Researcher: How can a small helical protein cover nonpolar side chains while also satisfying the exposed backbone and charged groups beside them? That is the problem on the HotDog ACOT-type domain of mouse mitochondrial acyl-coenzyme A thioesterase 10.

The target sequence is: EDTKLKSLDICHPQERNVFNRIFGGFLMRKAYELAWATACSFGGSRPYVVTVDDIMFQKPVEVGSLLFLSSQVCFTQGNYIQVRVHSEVFSLDSREHMTTNVFHFTFMSEKEV

The starting 63-residue minibinder is: SSYERRFRRRSNRKLNRIIDELEEMAEEMGNREARALLRRARRVDDPQEKFELILQAIDIMMQ

Backbone model:
């Protein structure tokens, strides 16, 4: 059975300099949203975050880039659900670049999974 | 309770690492409001509430 969710986002160019400084935070927010949906779907109840692992703020990402995310459950025990989010960034406007990052979110569900 | 101690210990270590990185960025940007939120987030023991404060700080820094 498949617990995978995917999303595609375009990096907004509203505040280029600010965006470049905190891209890791933006990416974490997007990854969290997808991971939460994945854990919610898998567990059948509203989860809440326990820990977040392997977040490193990355090099700046070019404005106009496409952000691909995929999220799937990778571990469960009792009420805990761990979700892995794999991210890839692809530049549309310059030489093609692809950077990857992996996040692990640990959620706790009201129901045992 | 042992739930709270395990939960708090695990969450504080990992989330505080994120707070450290964001505080540095907020300081470089001169974003006083975000820095205040991050300092408050460091003092919070509940992982969900701490994480929500972190996200609020990111939102402010992205404005």
């Amino acid at each position: 059975e498949d617990t995978k969710l995917k999303s595609l986002d375009i990096c907004h160019p509203q505040e280029r300099n600010v965006f470049n400084r905190i891209f890791g935070g933006f990416l974490m927010r997007k990854a969290y949203e997808l991971a939460w949906a994945t854990a919610c779907s898998f567990g059948g109840s509203r989860p809440y975050v326990v820990t977040v692992d392997d977040i490193m703020f990355q090099k700046p990402v070019e404005v106009g880039s496409l952000l691909f995310l995929s999220s799937q459950v990778c571990f469960t025990q009792g009420n805990y659900i761990q979700v892995r989010v794999h991210s890839e960034v692809f530049s549309l406007d310059s030489r093609e670049h692809m950077t990857t990052n992996v996040f692990h979110f640990t959620f706790m569900s009201e129901k045992e999974v | 309770s042992s739930y709270e101690r395990r939960f708090r210990r695990r969450s504080n270590r990992k989330l505080n690492r994120i707070i450290d990185e964001l505080e540095e960025m907020a300081e470089e940007m001169g974003n006083r409001e975000a820095r205040a939120l991050l300092r408050r987030a460091r003092r919070v023991d509940d992982p969900q509430e701490k994480f929500e404060l972190i996200l609020q700080a990111i939102d402010i820094m992205m404005q």

Modeller: All structures and binding effects here come from computation rather than measurement. The binder meets the target's strands and helices through its own helices 1 and 3. Each mutant is built on, and compared with, the best design so far. Residues belong to the binder unless we call them the target's.

Researcher: What does D59Q do in helix 3?

Modeller: Predicted affinity is lower, so D59 stays. The aspartate forms a salt bridge with target R29, and with neutral glutamine the binder has no reliable placement. That charge pair probably helps anchor the helix.

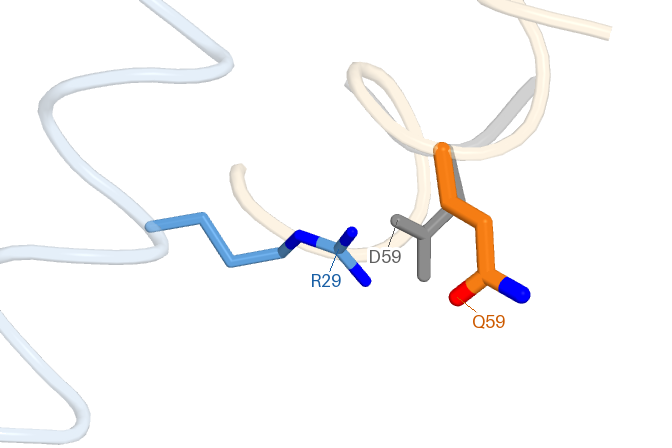
D59Q beside target R29, with the old side chain gray, the new one orange and target residues blue. Throughout, dashed lines are the polar contacts of just the one model drawn; only those that persist from model to model count as bonds in the text.

Researcher: And S2G with S11G, in helix 1?

Modeller: Computed binding goes up, and both edits are kept. Position 2 makes no steady contact either way. S11 hydrogen-bonds to the backbone of target V50, whereas G11 uses its own backbone to bond to target T51. Removing the side chain may let the helix sit closer to the strand.

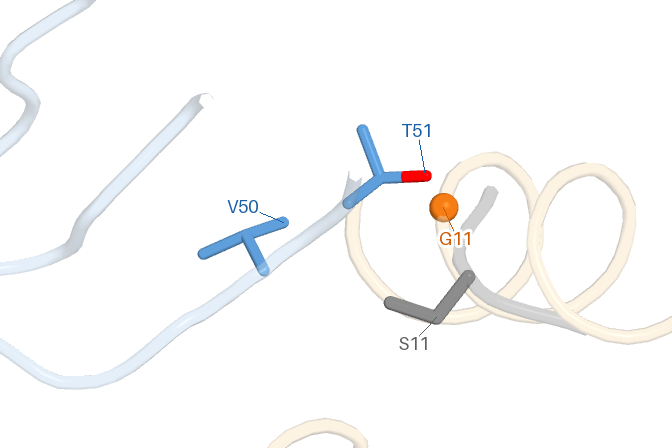
S11G with target V50 and T51.

Researcher: How does K14L with E28D fare?

Modeller: It underperforms in silico and is dropped. L14 lies against target V52, D53 and D54 but cannot replace lysine's salt bridge to target D53, while D28 only grazes target V18. The binder shifts, and R10 pairs with that aspartate instead, but G11 loses its hydrogen bond.

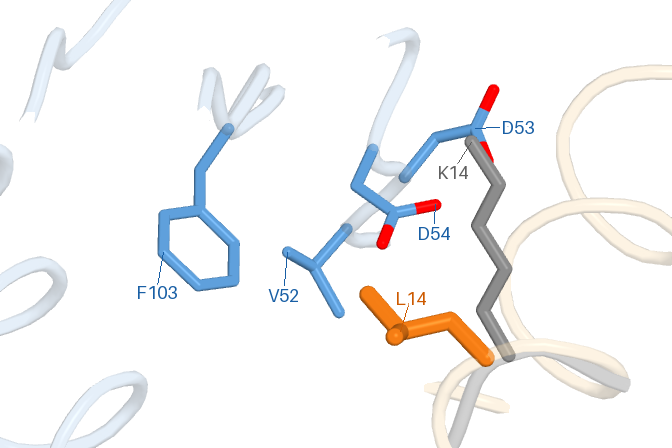
K14L near target V52, D53 and D54, with the old binder laid onto the new pose.

Researcher: What about K14S with L55Q?

Modeller: The modelled interaction gets far weaker, so neither is kept. No dependable pose emerges. Serine lacks the charge that pairs with target D53, and glutamine puts a polar amide where L55 rests on target R29 and Y32. Either loss could matter.

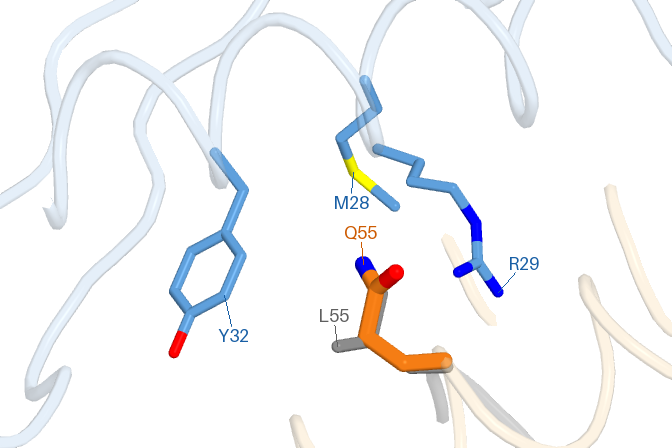
L55Q with target M28, R29 and Y32.

Researcher: Further along helix 1, what happens with M25T?

Modeller: Predicted affinity is probably lower, and M25 stays. Methionine reaches target I22 and F57, while the shorter threonine only brushes target R21, I22 and Q58. New packing elsewhere seems not to offset the lost nonpolar contact and G11 hydrogen bond.

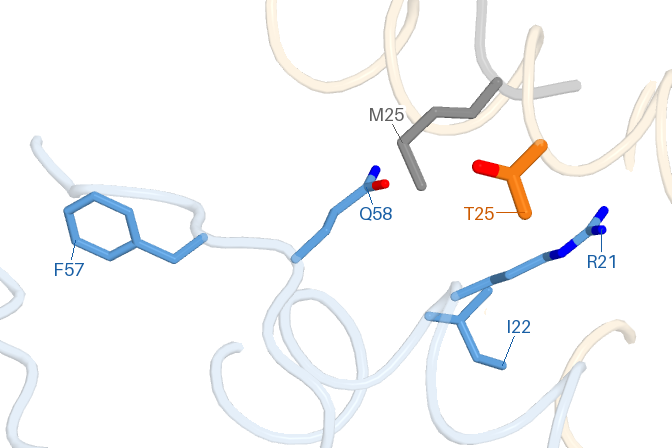
M25T among target R21, I22, F57 and Q58.

Researcher: And K14H together with Q56Y?

Modeller: This mutant is predicted to bind more weakly and is set aside. Histidine, usually neutral, offers target D53 a hydrogen bond in place of a salt bridge, plausibly a poor trade. Position 56 hardly reaches target R29 with either side chain, and G11, M25 and M29 lose contacts.

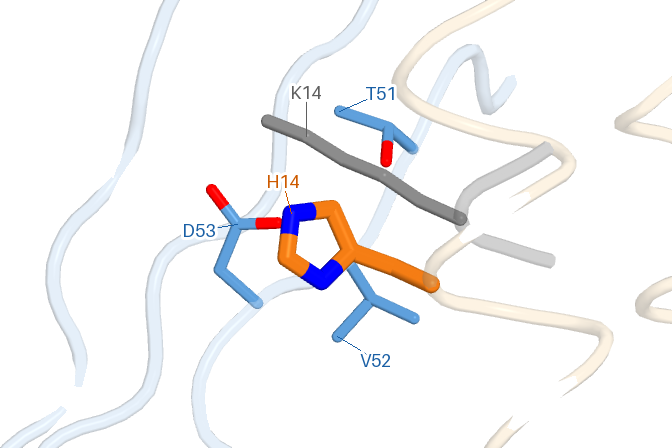
K14H with target T51, V52 and D53.

Researcher: What comes of I18L with L22A?

Modeller: Computed binding goes down, so I18 and L22 remain. Both lie against target F57. L18 keeps that contact and adds target M28 and I55, but A22 scarcely reaches the ring. Uncovering it may cost more than L18 gains, though the edits aren't separated.

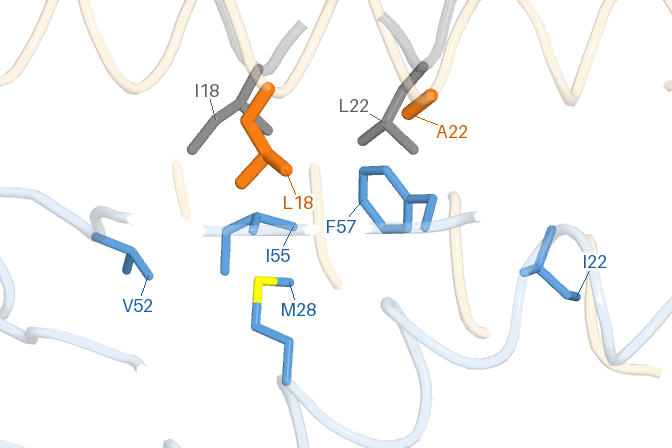
I18L and L22A with target M28, I55 and F57.

Researcher: How about F7M with P47L?

Modeller: The pair underperforms in silico and isn't kept. Position 7 still touches target Y80, and position 47, in helix 3, still touches target V50. The losses lie elsewhere, including G11's hydrogen bond and F51's contact with target M28.

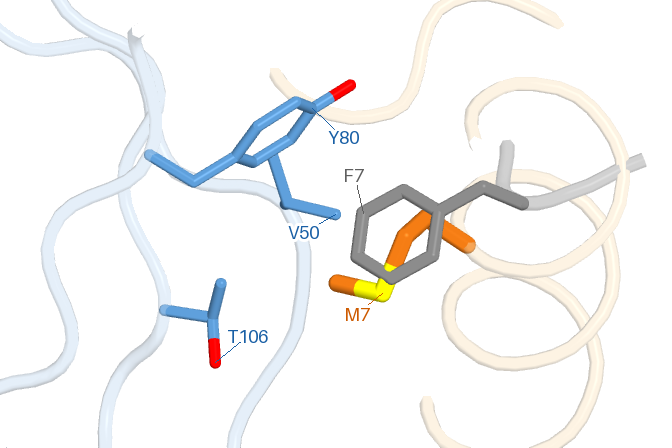
F7M, from the double mutant, with target V50, Y80 and T106.

Researcher: And F7M alone?

Modeller: Predicted affinity is slightly higher, and M7 is carried forward. Both side chains rest on target Y80, so the contacts don't explain the gain. The comparison does point to P47L as the liability in the previous pair.

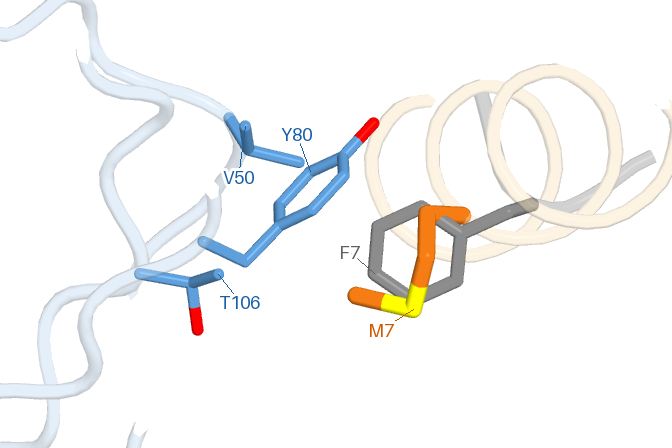
F7M alone, with target V50, Y80 and T106.

Researcher: What does R8V do?

Modeller: The modelled interaction gets weaker, so R8 stays. Neither residue steadily touches the target, leaving no direct explanation. Valine's branched side chain suits helices less well, which might unsettle helix 1.

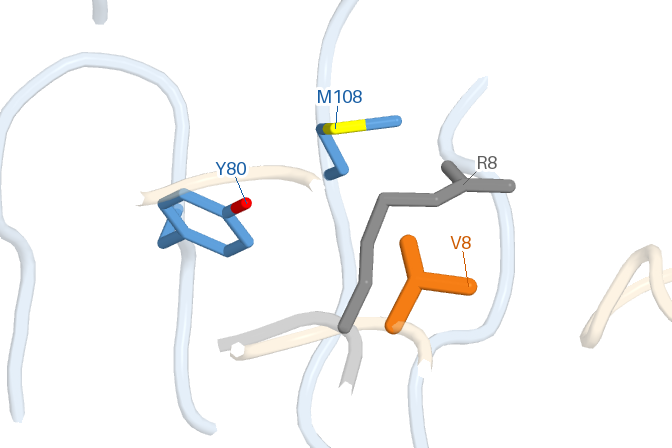
R8V with target Y80 and M108.

Researcher: What about P47V?

Modeller: Computed binding is essentially unchanged, and P47 is retained. Valine adds target V49 to the contact with target V50. The binder shifts, gaining a salt bridge from E4 to target K111 but taking I18, E21 and L22 off target F57. These changes may cancel.

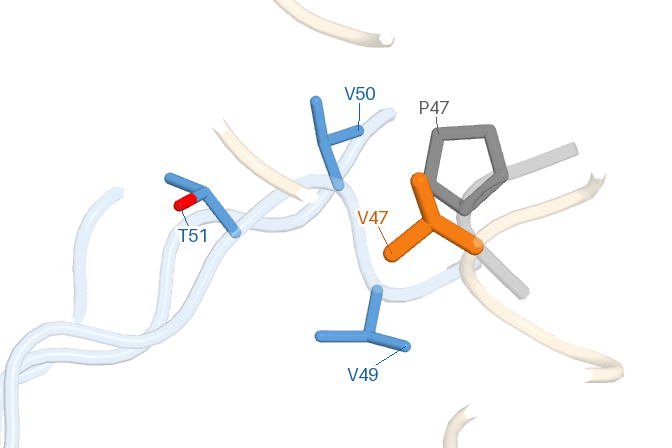
P47V beside target V49, V50 and T51.

Researcher: And K14E with E21F?

Modeller: Predicted affinity is far lower, and both are discarded. Beforehand, K14 pairs with target D53 and E21 lies on target F57; afterwards, the binder's position is uncertain. Repulsion between E14 and that aspartate is a plausible cause, though F21 could contribute.

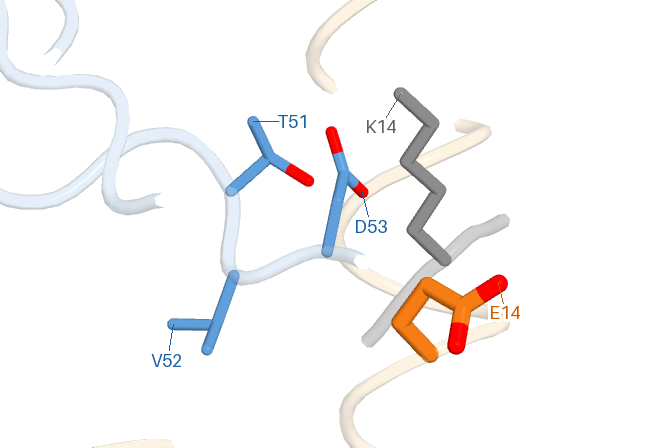
K14E with target T51, V52 and D53.

Researcher: Near the start of helix 1, how does Y3F fare?

Modeller: It slightly outperforms the best design so far in silico and takes its place. The ring keeps its contact with target Y80 and adds target Q77, while E4 also settles against target Y80. Shedding the hydroxyl may allow a snugger fit.

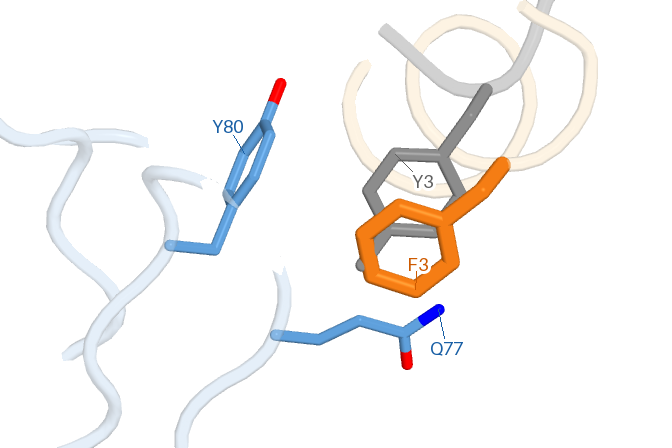
Y3F with target Q77 and Y80.

Researcher: What follows from F51E with I58Y in helix 3?

Modeller: Computed binding goes down sharply, so neither survives. F51 covers target M28, Y32 and V49, and I58 sits over target G25, whereas the mutant has no trustworthy pose. A charge on that nonpolar patch and a bulky ring against the target helix could each be disruptive.

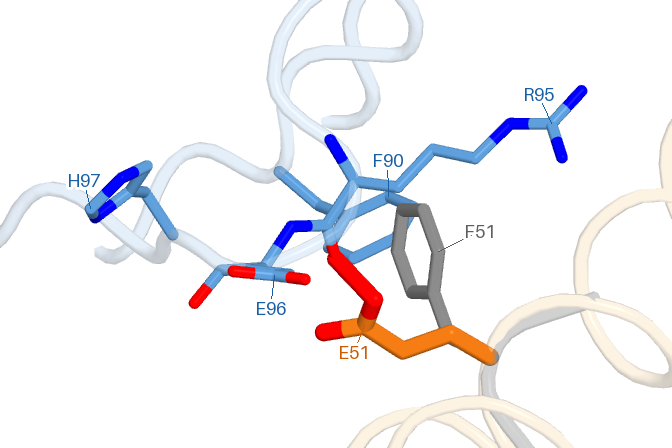
F51E with target F90, R95, E96 and H97, the old binder laid onto the new pose.

Researcher: What if G11S restores the serine?

Modeller: That mutant is predicted to bind more weakly, so G11 stays. The hydrogen bond moves from target T51 back to the backbone of target V50, and F3, E4 and M7 lose contacts around target Q77 and Y80. This single edit supports glycine's part in the earlier gain.

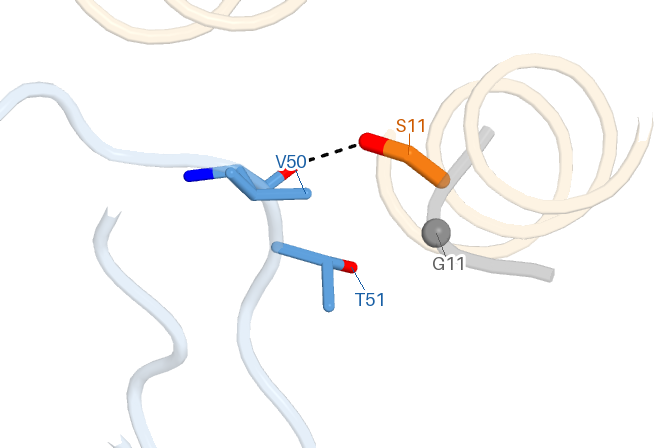
G11S with target V50 and T51.

Researcher: And L55D with Q63Y?

Modeller: The modelled interaction gets much weaker, and both are dropped. D55 gains a salt bridge to target R29 but gives up leucine's packing on target R29 and Y32. The terminal Y63, unlike glutamine, skims target Q14, R16 and N17, and the binder shifts. The new charge pair apparently cannot offset the disruption.

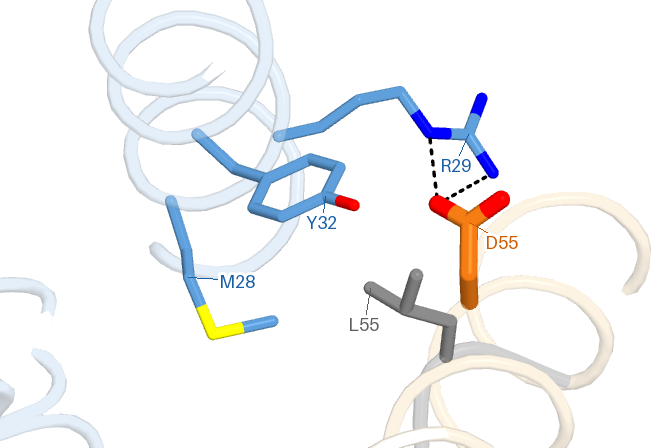
L55D with target M28, R29 and Y32.

Researcher: How does L15M with V44E do?

Modeller: Predicted affinity is higher, and both are carried forward. The direct contacts don't explain it: L15 presses on target T51, M15 only grazes target V50 and T51, and loop position 44 has no steady contact either way. R10 does gain a salt bridge with target D53, which may help.

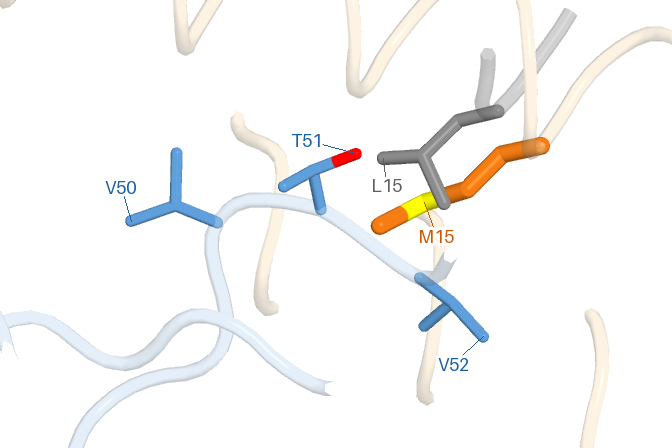
L15M with target V50, T51 and V52.

Researcher: What about E4D with F51M?

Modeller: Computed binding goes up slightly, and both are kept. The shorter D4 hydrogen-bonds to target Y80, which E4 only brushes at this stage. M51 holds target Y32 and V49 but lets go of target M28 and V52, while M7 and M15 gain packing. Neither edit can be credited alone.

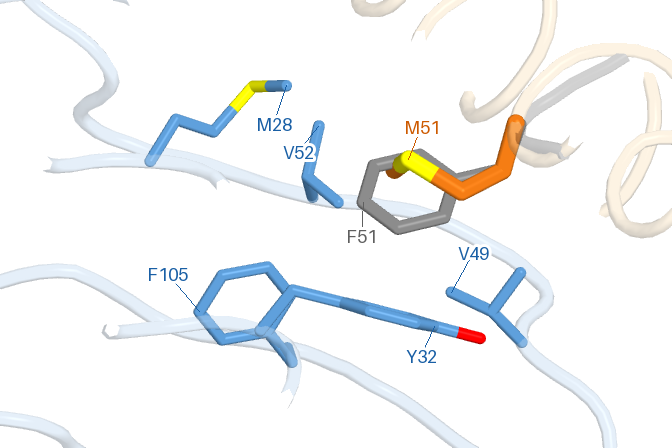
F51M among target M28, Y32, V49 and V52.

Researcher: And R10N with P47Y?

Modeller: This mutant is predicted to bind far more weakly and is rejected. N10 loses arginine's salt bridge to target D53 and hardly reaches target T51. Y47 touches target V50 as proline does. The lost charge, the added bulk or both may be responsible.

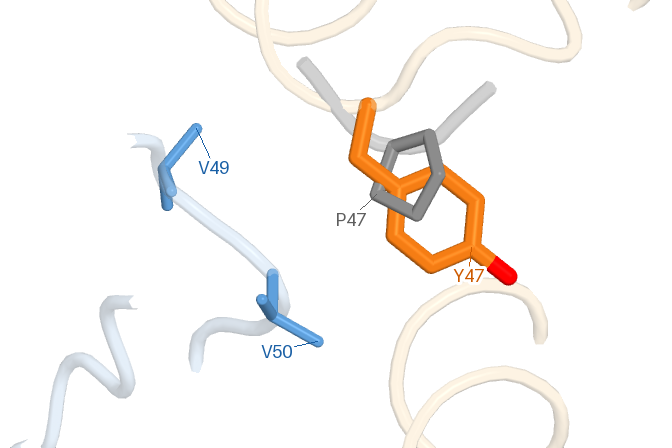
P47Y beside target V49 and V50.

Researcher: Which design is best overall?

Modeller: The one carrying S2G, Y3F, E4D, F7M, S11G, L15M, V44E and F51M. It is predicted to bind far more tightly than the start, with a confidently modelled interface.

Its sequence is: SGFDRRMRRRGNRKMNRIIDELEEMAEEMGNREARALLRRARREDDPQEKMELILQAIDIMMQ

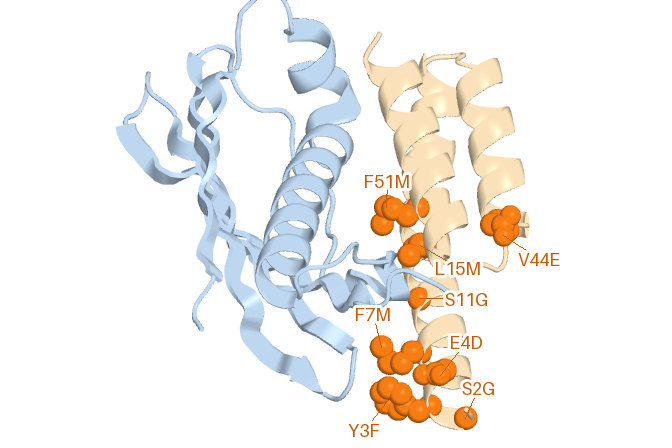
The final complex, with the target pale blue, the binder pale orange and side chains that differ from the start as orange spheres.

Researcher: So what does this target want from a binder?

Modeller: The predictions favor nonpolar packing flanked by matched charges: positive R10 and K14 for target D53, and negative D59 for target R29. Along helix 1, they prefer glycine to serine at position 11, beside the target strand. Nonpolar F3 and M7 and the hydrogen-bonding D4 gather around target Y80, while I18, L22 and M25 supply side chains long enough to cover target F57.

On helix 3, the favored design has a compact residue at position 47, where proline and valine fare alike, and Q48 bonding to the backbone of target V49. Nonpolar M51 and L55 meet target Y32, I58 sits over target G25, and M61 and M62 cover target I22.

The predictions argue against neutralizing D59, putting valine at position 8, adding bulk at 47 and probably shortening M25. They also disfavor removing the positive charge at 10 or 14, trimming L22, enlarging I58, and placing polar or charged groups at 51 or 55, although those lessons rest on paired edits.